Q: The target is an NTR domain-containing protein from Cotesia, possibly a single domain of it: MIRFVFLLTLSLATIYEANACSCAAFPLQQLFCESDFVIKMKIEDILKNEQSPYLMYKVNVLETYKASDAAKTALKNELVATNPESGICGLMYQRDDVVVVGGTVTNGLSHISLCELHIENAKKIAAKETNLRENYIKSCVSVV

The starting design is a 71-residue minibinder: DEEKKIFFIFFKKKLKRYYYLLYYYYDLKEALKEGGKRRKRYKAQLKNVKKKLKRTKIQLIIMIIIFILFA

In silico complex, binder last:
């Protein structure tokens, strides 16, 4: 009985934790402008190493909407990193998923997350294609 | 026993989450140094991750206290 109360208390403590990723909300226009790269990619392989703090995707880049010089260099290895769990804002994809993502390059590593630009639904990607190709880049203010 | 075993499974899982949050926090700090144009967005996300780190740390401490009191 005391042991059951101990287990119940432990379960409540773990459930009470908010496991969902929390992001500050920003419009796609701003996420696009602030990203080092925005690409359409297909997931070719999922490379998970329990010793690594990252989940790595081997990708095929289908289209590049935006890339800094650092991002062009970083994406040559065809690897994209994310956080290893969705609760810490990782993007959880399966092999053969085709997605649009934007991210940042830090220390030569291309990184994506739930708090960056991401579009997974094929109809939503198609609906945004003109913005991704032409309109978002025109409205990026380089000052400030 | 079984109850201690279950405790250590949950404790290890929460500790691993704290570890991953800590790496994410330092990645954001490093990105903030380099991305002046992204300063507001990274500061906002850094603040959110710092809150999760503090919450997870407190939960780890509470789990230890409960273990000491009932073990």
């Amino acid at each position: 009985m005391i042991r059951f109360v101990f287990l119940l208390t432990l379960s409540l403590a773990t459930i009470y934790e908010a496991n969902a990723c929390s992001c500050a909300a920003f419009p796609l226009q701003q996420l696009f402008c602030e990203s080092d790269f925005v690409i359409k990619m297909k997931i070719e392989d999922i490379l998970k190493n329990e010793q690594s703090p990252y989940l790595m995707y081997k990708v095929n880049v289908l289209e590049t909407y935006k890339a800094s010089d650092a991002a062009k260099t970083a994406l040559k290895n065809e690897l994209v990193a994310t956080n290893p769990e969705s609760g810490i804002c990782g993007l959880m994809y399966q092999r053969d998923d085709v997605v649009v993502v934007g991210g940042t390059v830090t220390n030569g590593l291309s990184h994506i997350s739930l708090c960056e630009l991401h579009i997974e639904n094929a109809k939503k990607i198609a609906a945004k294609e003109t913005n991704l190709r032409e309109n978002y880049i025109k409205s990026c203010v380089s000052v400030v | 026993d079984e109850e201690k075993k279950i405790f250590f499974i949950f404790f290890k899982k929460k500790l691993k989450r704290y570890y991953y949050l800590l790496y994410y926090y330092y990645d954001l700090k490093e990105a903030l140094k380099e991305g002046g144009k992204r300063r507001k967005r990274y500061k906002a996300q850094l603040k959110n991750v710092k809150k999760k780190l503090k919450r997870t740390k407190i939960q780890l401490i509470i789990m230890i206290i409960i273990f000491i009191l009932f073990a």

Where do they meet?

A: The binder's two helices lie across the target's N-terminal helix, its loops around Ala20 and Gly87, and an acidic patch at Glu34, Asp36 and Glu116. All structures and outcomes here are computed, with no experimental check. Each trial edits the binder and is compared with the reference, the best design so far.

Q: Trial 1 changes tyrosine 23 to tryptophan and arginine 38 to asparagine. What happens?

A: The design is less likely to bind, by the model, and has no reliable placement. In the reference, Tyr23 rests on target Pro53, while Arg38 forms a salt bridge with target Asp36 and a hydrogen bond to the Glu34 backbone. Losing that charge may matter, but so may the larger ring.

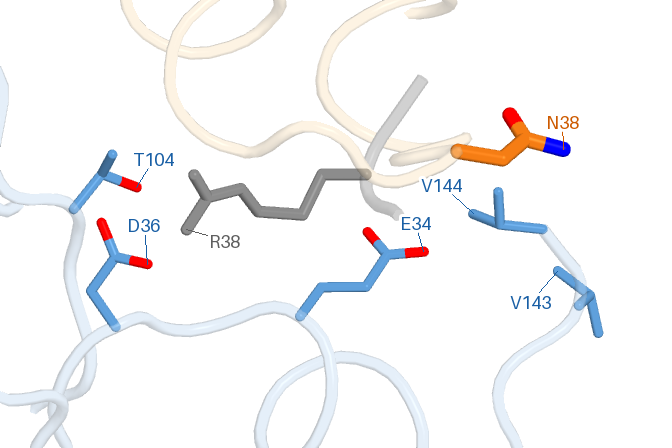
Arginine 38 to asparagine near target Glu34, Asp36 and Thr104, with the old side chain gray, the new orange and the target's residues blue. Only one of the repeated predictions is pictured each time, with dashes for its possible hydrogen bonds; the description keeps to bonds found in a majority of the models.

Q: What about tyrosine 24 to methionine with alanine 31 to serine, both in the first helix?

A: Predicted binding is weaker, and the pose is uncertain. Tyr24 lies against target Asn83 and Cys89, whereas Ala31 has no lasting partner. That makes position 24 the likelier cause, though the edits are not separated.

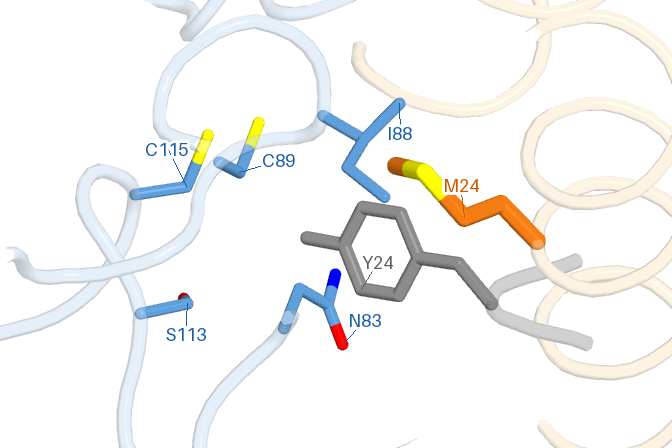
Tyrosine 24 to methionine near target Asn83, Ile88 and Cys89.

Q: And aspartate 27 to asparagine with arginine 41 to leucine?

A: The modelled interface deteriorates sharply, leaving no trustworthy pose. Asp27 hydrogen-bonds to target Tyr54. Arg41, in the second helix, lays its chain on target Phe26 and Leu31 and pairs its charge with Glu34 and Glu116. Leucine could supply nonpolar contact but no salt bridges.

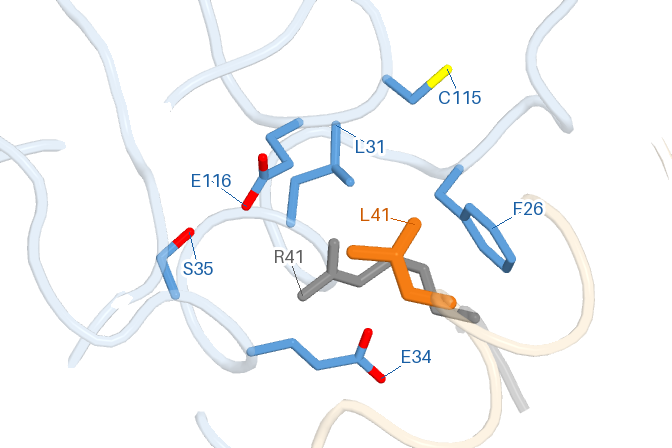
Arginine 41 to leucine among target Phe26, Leu31, Glu34 and Glu116.

Q: Trial 4 takes arginine 17 to valine and isoleucine 58 to lysine. How does it fare?

A: It is predicted to bind more weakly, without a dependable placement. Arg17 pairs with target Glu85 and hydrogen-bonds to the backbone of Asn19 and Gly87, which valine's side chain cannot do. Ile58 has no steady target contact, but a charge there might disturb the binder itself.

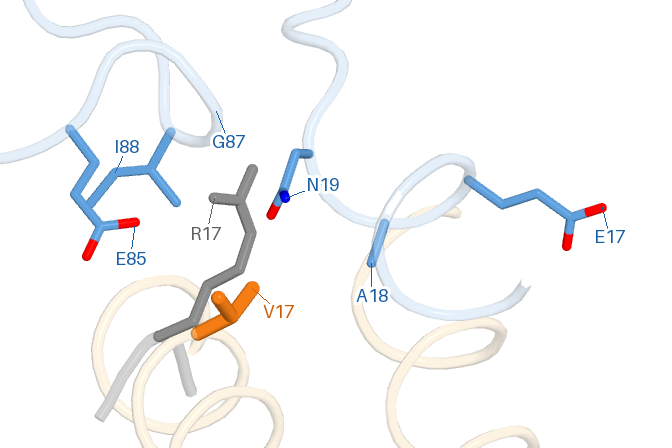
Arginine 17 to valine near target Asn19, Glu85 and Gly87.

Q: What does leucine 21 to isoleucine do alone?

A: Predicted binding is about the same. Both side chains touch target Ile88, so the position of the branch seems unimportant. Binder Tyr42 also settles against target Thr104, but the reference stays.

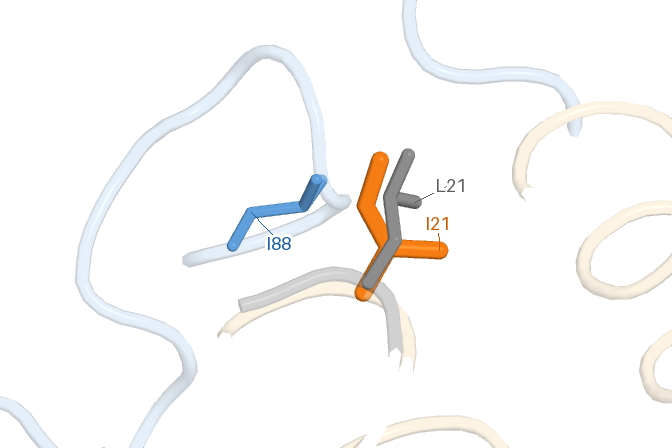
Leucine 21 to isoleucine beside target Ile88.

Q: And arginine 38 to tyrosine?

A: This edit is computed to be unfavorable, and the pose becomes unreliable. Tyrosine offers bulk and a hydroxyl but cannot replace the salt bridge to target Asp36. As with asparagine, the result suggests that this acidic patch prefers a long, positive side chain.

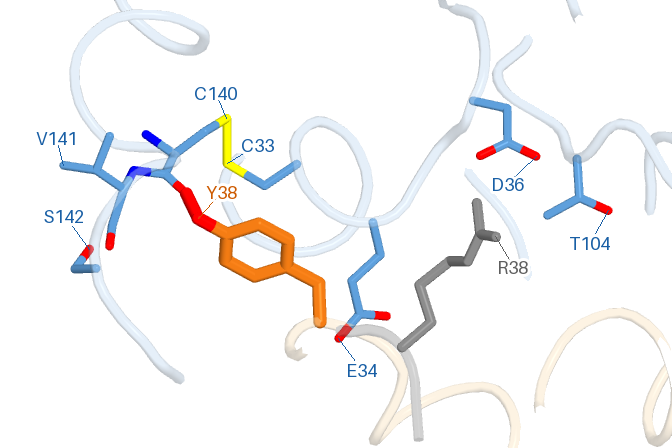
Arginine 38 to tyrosine near target Glu34, Asp36 and Thr104.

Q: Trial 7 changes tyrosine 24 to phenylalanine. What follows?

A: The design is far less likely to bind, by the model, and finds no convincing position. Only a hydroxyl is removed. Tyr24 shows no hydrogen bond to target Asn83 or Cys89, so its contacts leave the size of the loss unexplained. With the methionine trial, it hints that a polar group is needed here.

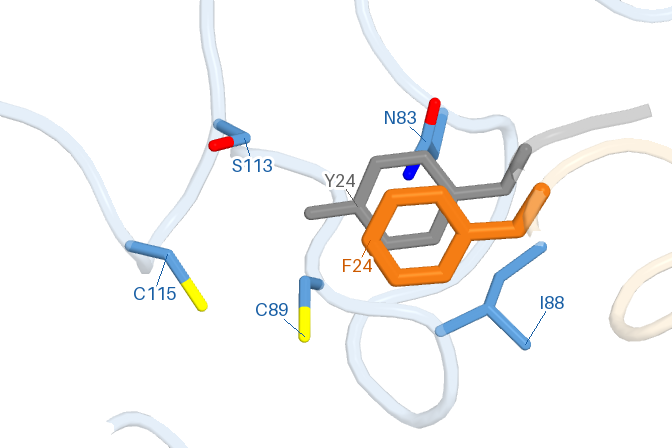
Tyrosine 24 to phenylalanine near target Asn83 and Cys89.

Q: What about arginine 17 to isoleucine with tyrosine 24 to asparagine?

A: The modelled interface improves, and this becomes the reference. Asn24 hydrogen-bonds to the backbone of target Ala20 and Gly87 and touches Ile88. Ile17 gives up arginine's polar bonds and only grazes target Glu17, Ala18 and Ala20. Binder Tyr20 gains a hydrogen bond to target Glu85, while Leu21 leaves target Ile88 and Tyr23 leaves Pro53. An amide bridging the loops is a plausible benefit, but neither edit is tested alone.

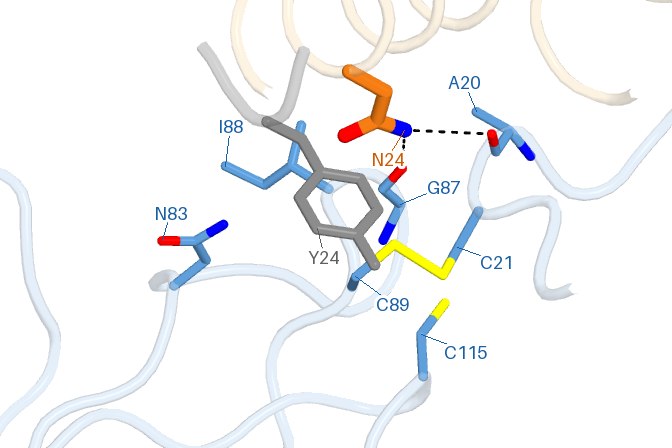
Tyrosine 24 to asparagine among target Ala20, Gly87 and Ile88.

Q: Trial 9 takes tyrosine 20 to aspartate. What is the result?

A: It is predicted to bind more tightly, and Asp20 is carried forward. It keeps contact with target Gly87 and Ile88, yet trades the hydrogen bond to Glu85 for a nearby like charge, so the local chemistry does not explain the gain. A smaller residue may let the helices seat better: binder Phe7, Ile17 and Ile66 gain contact with target Leu10, Ala20 and Phe6, respectively.

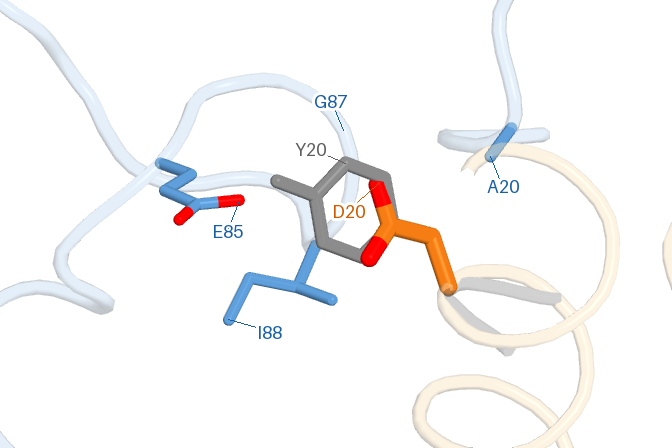
Tyrosine 20 to aspartate near target Glu85, Gly87 and Ile88.

Q: How about phenylalanine 10 to tyrosine with arginine 41 to methionine?

A: Predicted binding is much weaker. Either ring at position 10 merely brushes the target's N-terminal helix. Met41 still touches target Phe26 but loses Leu31, the salt bridges to Glu34 and Glu116, and a hydrogen bond to the Cys115 backbone. Binder Arg38 switches from target Asp36 to Glu116. As with leucine, the missing charge is the likely cause.

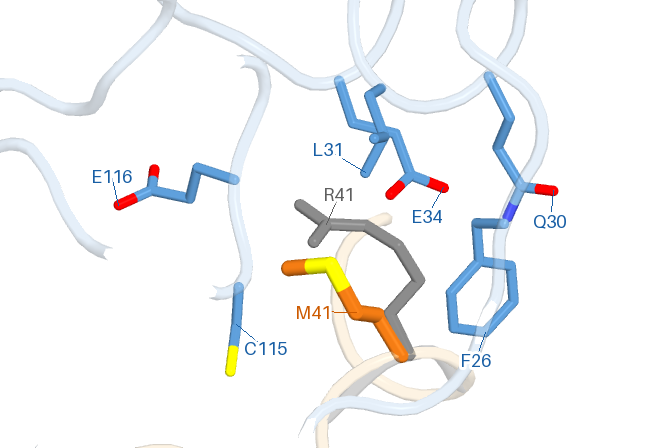
Arginine 41 to methionine among target Phe26, Glu34 and Glu116.

Q: And glutamine 45 to tryptophan with asparagine 48 to histidine?

A: The pair is computed to be unfavorable. His48 gains a hydrogen bond to target Ser22, which asparagine only skims. Trp45 keeps glutamine's contact with target Cys115 but loses Cys23. Binder Asn24 also comes off target Ile88, and Ala44 off Phe26, so the added bulk may push the helices away.

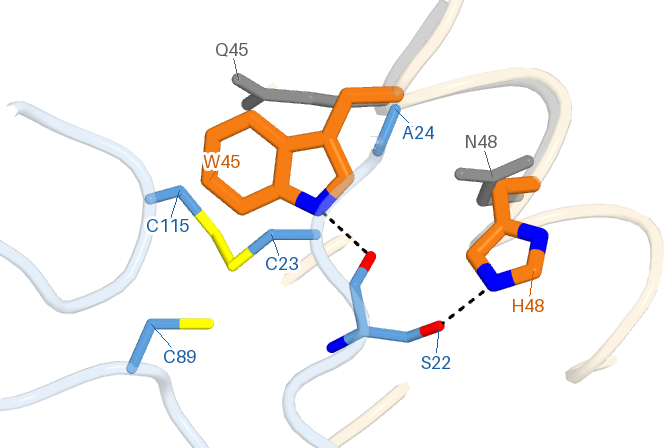
Glutamine 45 to tryptophan and asparagine 48 to histidine near target Ser22, Cys23 and Cys115.

Q: Trial 12 changes tyrosine 42 to asparagine and glutamine 59 to alanine. What happens?

A: The modelled interface deteriorates greatly. Asn42 loses tyrosine's light contact with target Thr104 and Glu116. Ala59 loses glutamine's packing against target Tyr16 and only grazes Ala13. Binder Arg41 also drops its salt bridge to target Glu116, so some of the damage may be indirect.

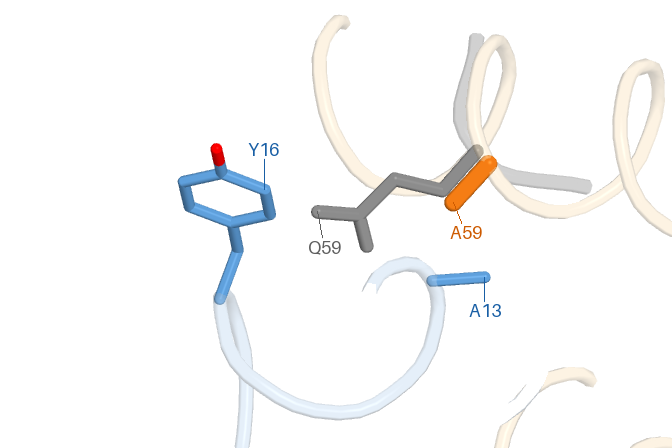
Glutamine 59 to alanine near target Ala13 and Tyr16.

Q: What about lysine 16 to asparagine with isoleucine 66 to serine?

A: The design is predicted to bind more weakly. Lys16 pairs with target Glu85, and Ile66 lies against target Phe6. Neither replacement holds a steady contact, so the cost could come from the lost charge, the lost hydrophobic surface or both.

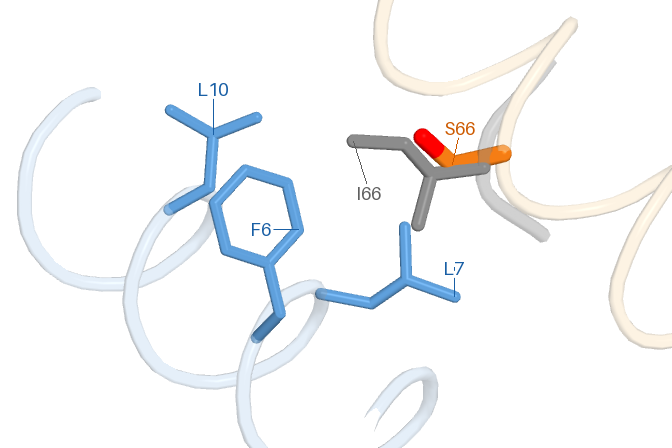
Isoleucine 66 to serine near target Phe6, Leu7 and Leu10.

Q: And isoleucine 66 to leucine with phenylalanine 70 to tryptophan?

A: Predicted binding is essentially unchanged, so the reference stands. Both positions leave target Phe6, and Trp70 meets Ile2 instead. Binder Phe7 loses target Leu10, and Gln45 loses Cys23. This end seems to tolerate different hydrophobic arrangements.

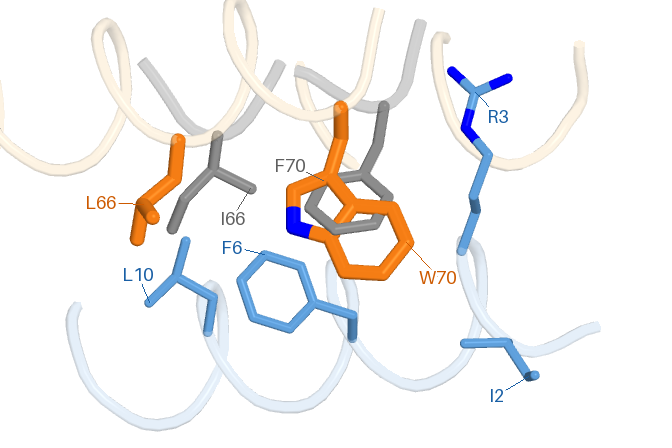
Phenylalanine 70 to tryptophan and isoleucine 66 to leucine near target Ile2, Phe6 and Leu10.

Q: Trial 15 combines leucine 21 to isoleucine with arginine 55 to lysine. How does it fare?

A: It is about as likely to bind, by the model, and neither edit is kept. Ile21 touches target Ala20 as leucine does. Lys55 gains a salt bridge to target Glu17, where arginine has no steady partner in this reference. Losses elsewhere may offset that, including binder Arg41's hydrogen bond to target Cys115.

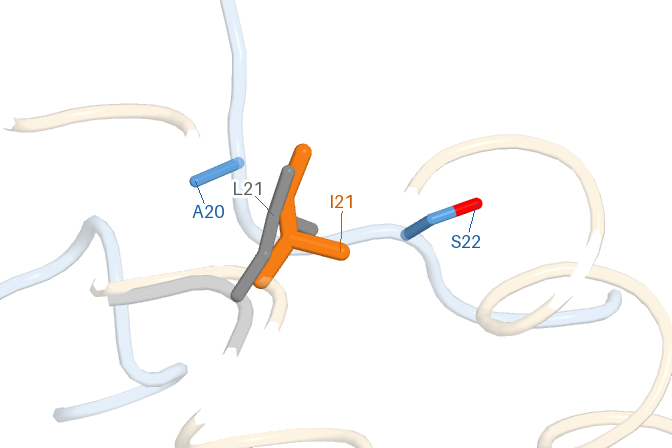
Leucine 21 to isoleucine near target Ala20 and Ser22.

Q: What about isoleucine 17 to valine with aspartate 27 to glutamate?

A: Predicted binding is stronger, and both edits enter the reference. Val17 keeps contact with target Ala20 and adds Ala18, so valine is acceptable here, unlike in its earlier combination. Asp27 has no steady partner by this stage, whereas glutamate, one carbon longer, reaches target Asn83 with a hydrogen bond.

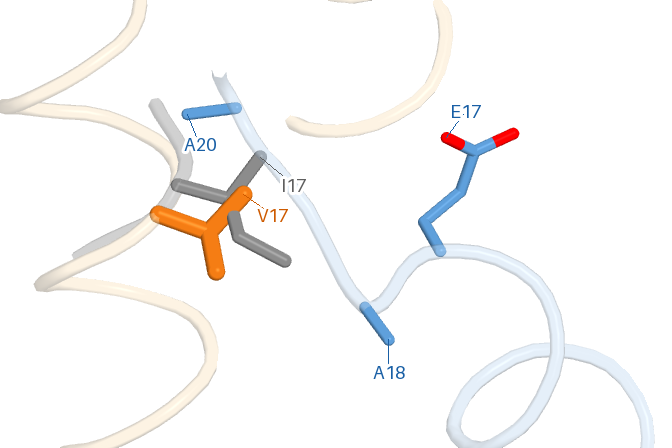
Isoleucine 17 to valine beside target Glu17, Ala18 and Ala20.

Q: And glutamate 27 to aspartate, keeping Val17?

A: That is computed to be unfavorable, so Glu27 stays. The hydrogen bond to target Asn83 disappears. Because the charge is unchanged, this isolated edit points to reach as glutamate's advantage.

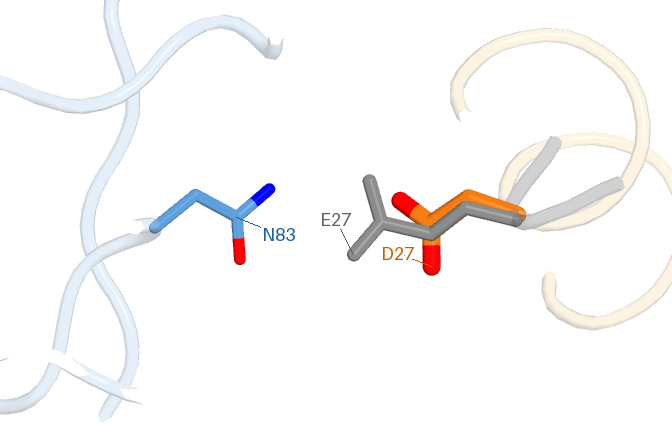
Glutamate 27 to aspartate beside target Asn83.

Q: Which design is best overall?

A: The one from trial 16, with Val17, Asp20, Asn24 and Glu27. It is far more likely to bind than the start, by the model, and its interface is predicted with confidence. Its sequence is: DEEKKIFFIFFKKKLKVYYDLLYNYYELKEALKEGGKRRKRYKAQLKNVKKKLKRTKIQLIIMIIIFILFA

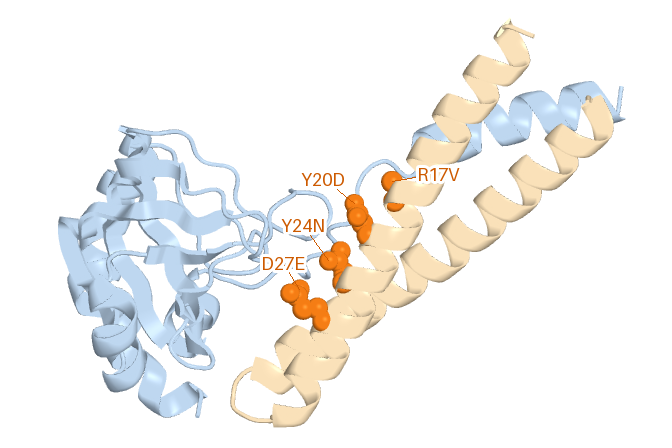
The final complex, with the target pale blue, the binder pale orange and side chains that differ from the start as orange spheres.

Q: What does this target want from a binder?

A: The predictions favor long, positive side chains at binder positions 38 and 41, facing target Glu34, Asp36 and Glu116, with Arg41 also covering Phe26 and Leu31. Along the first helix they favor compact residues at 17 and 20, an amide at 24 that bonds to the target's Ala20 and Gly87 backbone, and a glutamate at 27 long enough to reach Asn83.

With less certainty, since the edits are paired, they favor keeping binder Lys16, Tyr42 and Gln59, and hydrophobic residues at 66 and 70 against the target's N-terminal helix. Leucine and isoleucine serve equally at 21. They disfavor neutral replacements at 38 or 41, purely nonpolar side chains at 24, a shorter acid at 27 and extra bulk at 45 and 48 together.